Q: The target is a biotin/lipoyl attachment domain-containing protein from the Bacteroidota/Chlorobiota group: MIELKPNQLVIDDTVYETKLTRKFRFRKKYEAPNPKHLNAFIPGVISDIYVKPGQHVKEGDKILILEAMKMKNTVTSEITGKVKEIKVTSGKMVTKNQLLIEFE

The starting binder is an antibody Fv: VH: DVQLQESGPSLVKPSQTLSLTCSVTGDSIDDMIWSWIRKFPGNRLEYMGYVFPNGDTYYNPSLKSRISITRDTSKNQYYLDLNSVTTEDTATYYCANLMRGYWGQGTLVTVSA VL: DIVLTQSPATLSVTPGNSVSLSCRASQSVSEFLHWYQQKSHESPRLLIKYASTLQSGIPSRFSGSGSGTDFTLSINSVETEDFGMYFCQQNKSELDTFGGGTKLEIK

Where do they meet?

A: On a patch of target strands and loops. H: and L: mark the binder's heavy and light chains, target residues have no prefix, and numbering is sequential along each chain. H:I33, H:Y50 and H:F52 surround K52, which forms a salt bridge with L:D96. L:F32 rests against I86 and T89, L:Y50 against T89 and S90, and L:K92 pairs with E85. Every structure and binding outcome here is predicted, not measured.

Q: Can a variant with F to L at H:52, P to Y at H:53, S to I at L:93 and E to Q at L:94 out-bind the start?

A: No, it is predicted to fall far short. H:F52 originally lies against K52 and Q55, and L:E94 against P53 and G54. The variant has no reliable pose, and no mutation can be singled out.

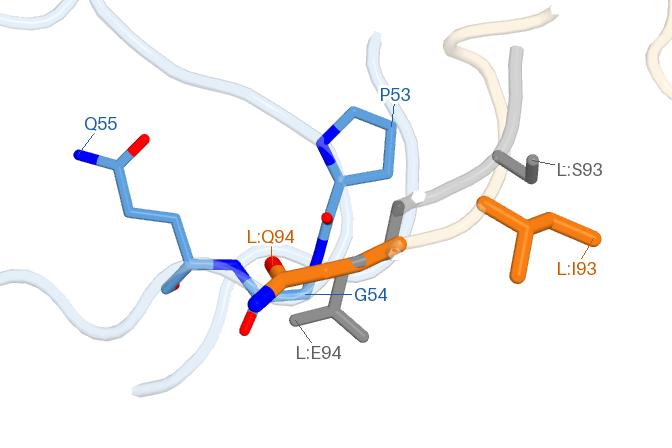
Positions L:94 (E to Q) and L:93 (S to I) near P53, G54 and Q55, with old side chains gray, new ones orange and target residues blue. The close-ups each come from a single predicted structure, whose polar contacts are dashed; a bond that most other predictions lack is treated as absent in the text.

Q: Briefly: D to S at H:31, F to L at H:52, M to F at H:99, Q to E at L:55, and binding?

A: Predicted binding suffers badly, again with no dependable pose. Of the replaced residues, only H:F52 makes substantial contact.

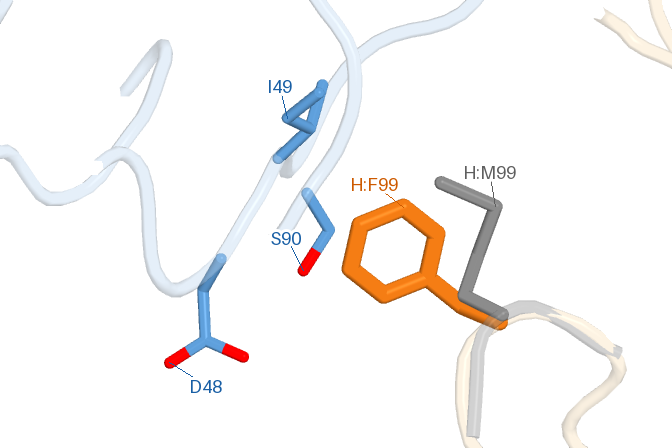
M to F at H:99, overlaid on the earlier pose near D48, I49 and S90.

Q: What's the outcome of D to E at H:31, F to L at H:52 and N to A at L:91?

A: A large predicted reduction, with placement uncertain. H:D31 and L:N91 only graze the target. All three variants share leucine at H:52, suggesting that the flat ring against K52 and Q55 matters, though none isolates it.

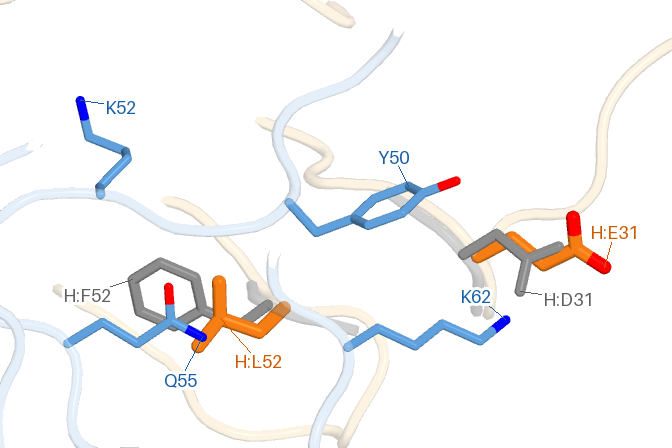
F to L at H:52 and D to E at H:31, overlaid on the earlier pose near Y50, K52, Q55 and K62.

Q: Can D to I at position L:96 beat the incumbent, still the starting design?

A: No, it is predicted to be far weaker, with no trustworthy pose. Isoleucine cannot replace the salt bridge, probably leaving K52's charge unpartnered.

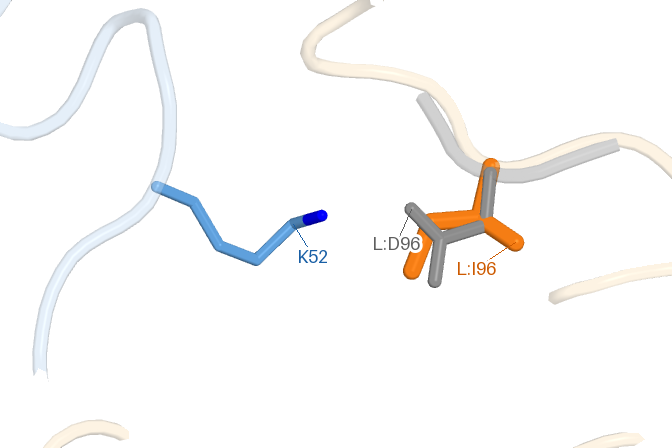
D to I at L:96, overlaid on the earlier pose beside K52.

Q: Briefly: F to W at position L:32?

A: It sharply impairs predicted binding, and no convincing pose emerges. Phenylalanine fits against I86 and T89, where tryptophan may be too bulky.

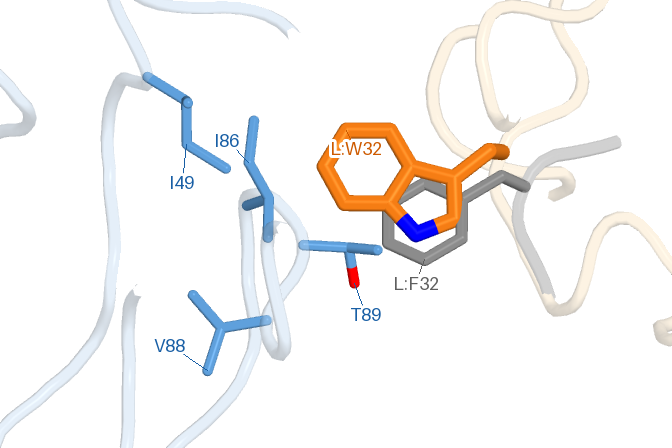
F to W at L:32 near I49, I86, V88 and T89.

Q: What comes of P to L at H:53, L to H at H:98 and E to Q at L:94?

A: A predicted improvement, making this the incumbent. L:Q94 keeps the packing on P53 and G54, adding a hydrogen bond from its backbone to K52 and another to G54's backbone. Neither heavy-chain position makes steady contact, but neighboring H:N54 gains hydrogen bonds to D61 and H56's backbone. The credit cannot yet be divided.

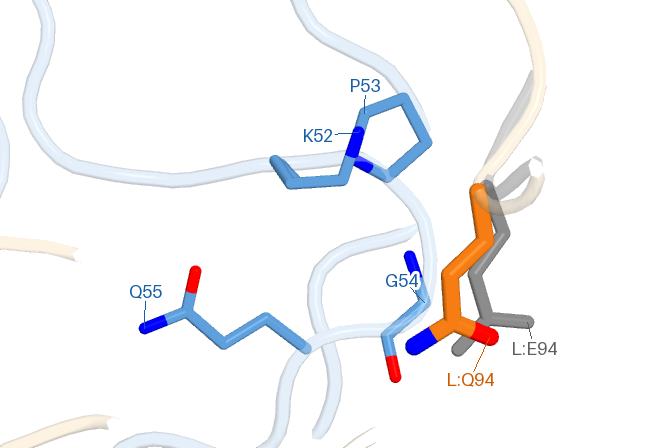
E to Q at L:94 near K52, P53, G54 and Q55.

Q: Can S to N at position L:30 out-bind the incumbent?

A: No, they tie in the prediction. Neither side chain engages the target. The L:K92 bridge to E85 disappears without evident cost.

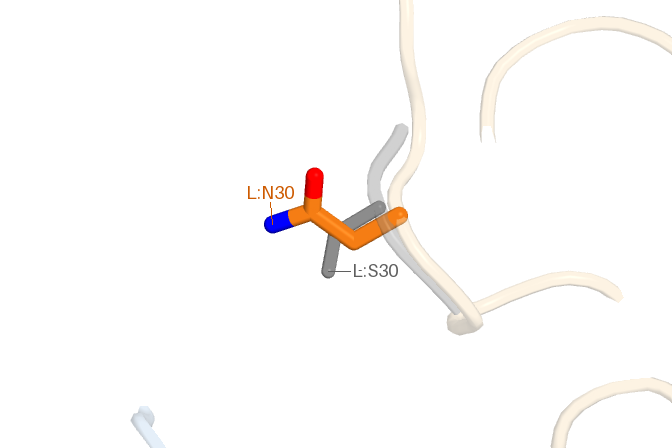
S to N at L:30, with no target residue close enough to draw.

Q: Briefly: S to A at position L:93?

A: No predicted effect. Both residues merely brush K52 and P53, so the hydroxyl seems dispensable.

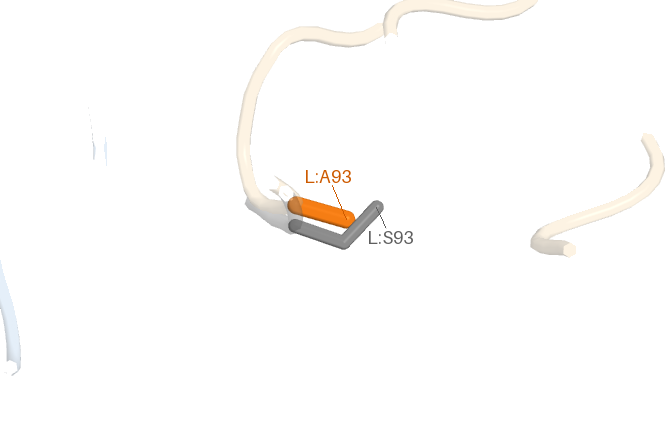
S to A at L:93, with no target residue close enough to draw.

Q: What's the outcome of L to P at H:53, V to I at L:29 and D to T at L:96?

A: A predicted reduction. The pose shifts, H:P53 meets Y50, and H:I33 trades K52 and Q55 for Y50. L:29 stays out of contact. L:T96 offers K52 a hydrogen bond instead of a salt bridge, a plausible but unisolated cost.

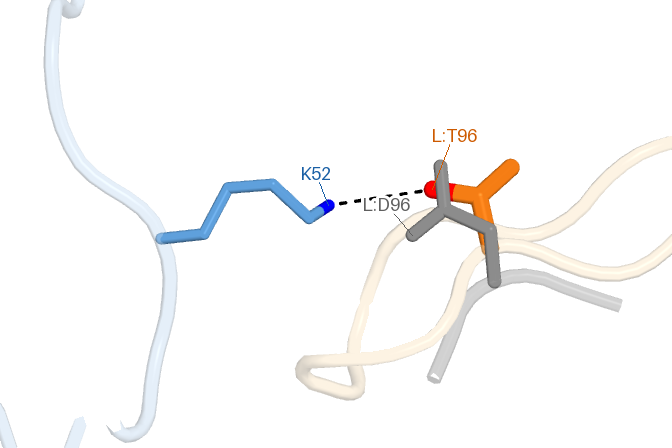
D to T at L:96 beside K52.

Q: Can Y to S at H:50, N to R at H:54, F to Y at L:32 and S to G at L:93 beat the incumbent?

A: No, predicted binding falls far short. H:S50 loses contact with K52 and Q55. H:R54 bridges to D61, but gives up the H56 hydrogen bond and brings positive charge close to K58. L:Y32 swaps packing on I86 for a hydrogen bond to its backbone, while L:G93 stays peripheral. Repulsion may contribute, but the causes are entangled.

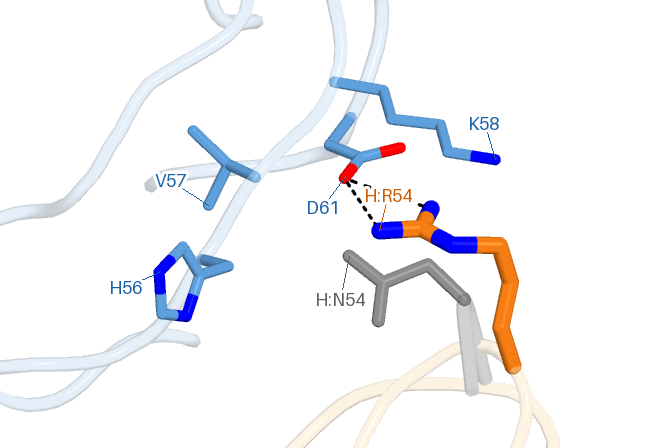
N to R at H:54 near H56, V57, K58 and D61.

Q: Briefly: K to R at position L:92?

A: Predicted binding hardly changes. Arginine keeps the E85 bridge, packs against E85 and hydrogen-bonds to I86's backbone, yet the extras bring no apparent gain.

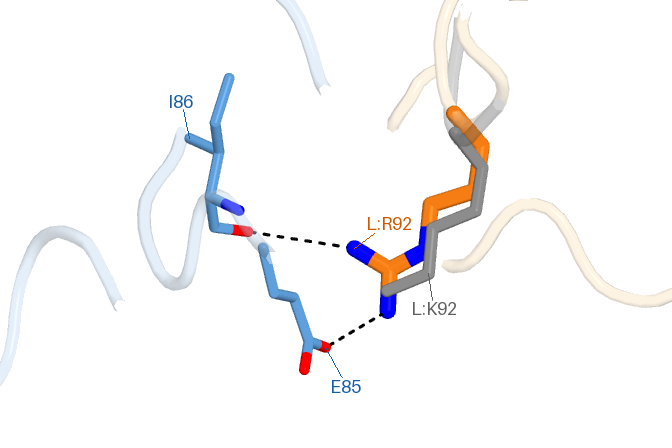
K to R at L:92 beside E85 and I86.

Q: What comes of Q to E at position L:94?

A: A predicted reduction. Packing on P53 and G54 survives, but both hydrogen bonds vanish. Glutamine's amide can donate to a backbone carbonyl and glutamate cannot, which probably explains part of the earlier gain.

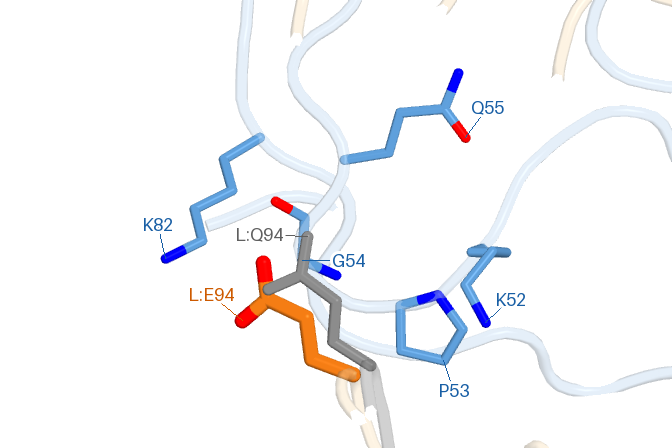
Q to E at L:94 near K52, P53, G54, Q55 and K82.

Q: Can F to V at position L:32 out-bind the incumbent?

A: No, it is modelled as far weaker. Valine loses steady contact with I86 and T89, apparently being too short. Since tryptophan also fares poorly, the fit seems specific in size.

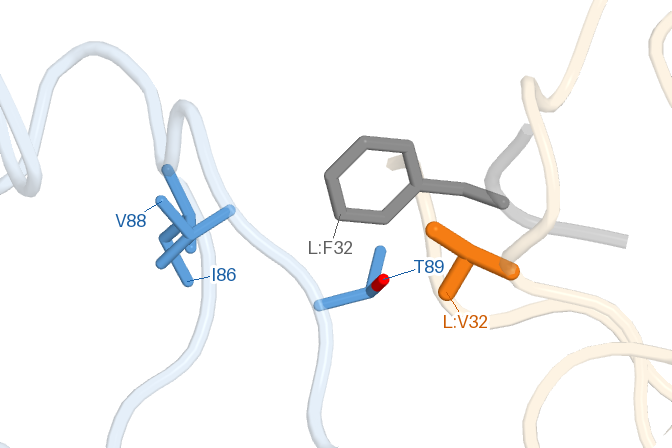
F to V at L:32 near I86, V88 and T89.

Q: Briefly: Y to N at H:50, F to L at L:32 and K to D at L:92?

A: Predicted binding drops steeply, with no credible pose. The rings facing K52 and I86 both go, and E85's positive partner becomes a potentially repellent acid. Their separate effects are unresolved.

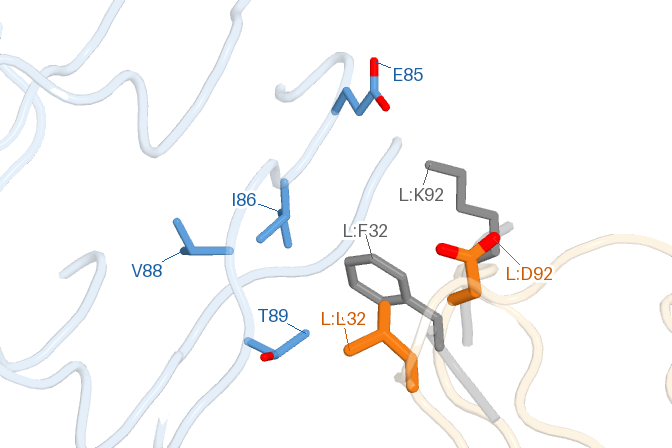
F to L at L:32 and K to D at L:92 near E85, I86, V88 and T89.

Q: What's the outcome of Y to N at position H:50 alone?

A: A predicted improvement, and a new incumbent. Tyrosine packs against K52 and Q55, whereas asparagine scarcely reaches K52. However, H:Y47 now hydrogen-bonds to K52, H:F52 packs against it, and H:I33 moves from K52 and Q55 to Y50. The smaller residue may let its neighbors settle better. This also implicates the light-chain mutations in the preceding variant.

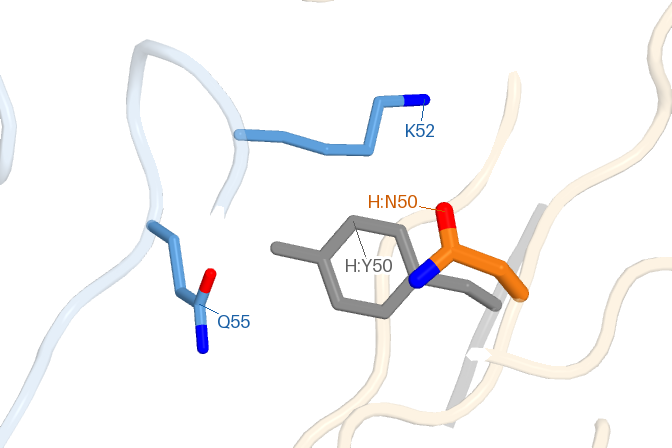
Y to N at H:50 near K52 and Q55.

Q: Can R to L at position H:100 beat the incumbent?

A: No, it falls far short in the prediction. Arginine's salt bridge to D48 gives way to a glancing contact and the pose shifts, suggesting that this charge pair anchors the loop.

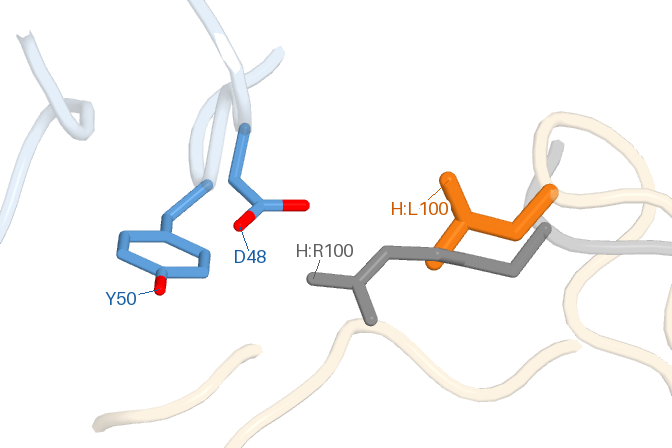
R to L at H:100 near D48 and Y50.

Q: Briefly: D to T at H:30, M to R at H:32, M to D at H:99 and S to A at L:93?

A: They improve predicted binding, and all are kept. H:R32 gives D48 a second salt bridge where methionine made no steady contact. H:30 and H:99 stay off the target, and L:A93 still just brushes P53. H:I33 regains K52, while H:Y47 loses its hydrogen bond. The new bridge is a likely contributor, though it is not tested alone.

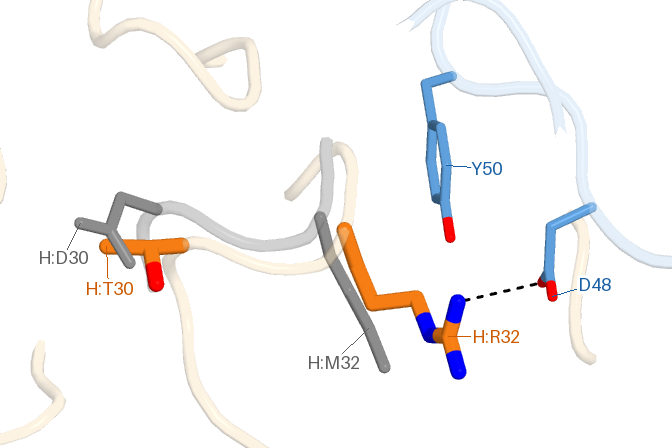
M to R at H:32 and D to T at H:30 near D48 and Y50.

Q: Which design comes out best?

A: This last variant, predicted to bind far better than the start, with a confidently modelled interface: VH: DVQLQESGPSLVKPSQTLSLTCSVTGDSITDRIWSWIRKFPGNRLEYMGNVFLNGDTYYNPSLKSRISITRDTSKNQYYLDLNSVTTEDTATYYCANHDRGYWGQGTLVTVSA VL: DIVLTQSPATLSVTPGNSVSLSCRASQSVSEFLHWYQQKSHESPRLLIKYASTLQSGIPSRFSGSGSGTDFTLSINSVETEDFGMYFCQQNKAQLDTFGGGTKLEIK

It carries T30, R32, N50, L53, H98 and D99 in the heavy chain, and A93 and Q94 in the light.

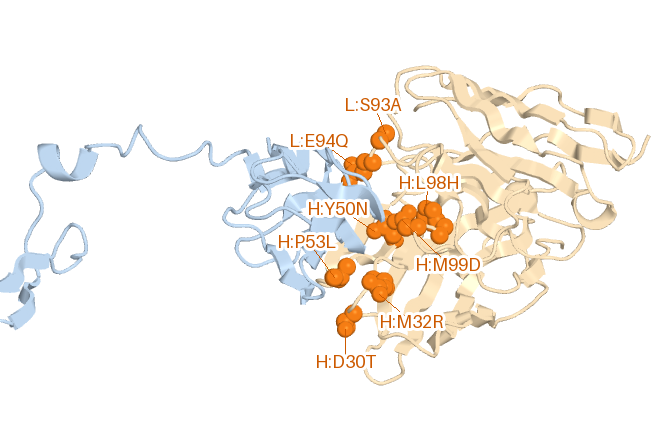
The final complex, with target pale blue, binder pale orange and side chains that differ from the start as orange spheres.

Q: What does this target want from a binder?

A: The predictions favor complementary charges: arginine at H:100, and probably H:32, for D48, and aspartate at L:96 for K52. They favor phenylalanine at L:32 against I86 and T89, and probably at H:52 against K52 and Q55, with H:I33 packing alongside. Amides suit L:94 beside G54 and H:50 near K52, and perhaps H:54 beside D61. Lysine or arginine serves at L:92, facing E85, while L:30 and L:93 tolerate the small changes tried singly.

They disfavor hydrophobic replacements at H:100 or L:96, much larger or smaller residues at L:32, and glutamate at L:94. On weaker evidence, they also discourage positive charge near K58 and negative charge facing E85.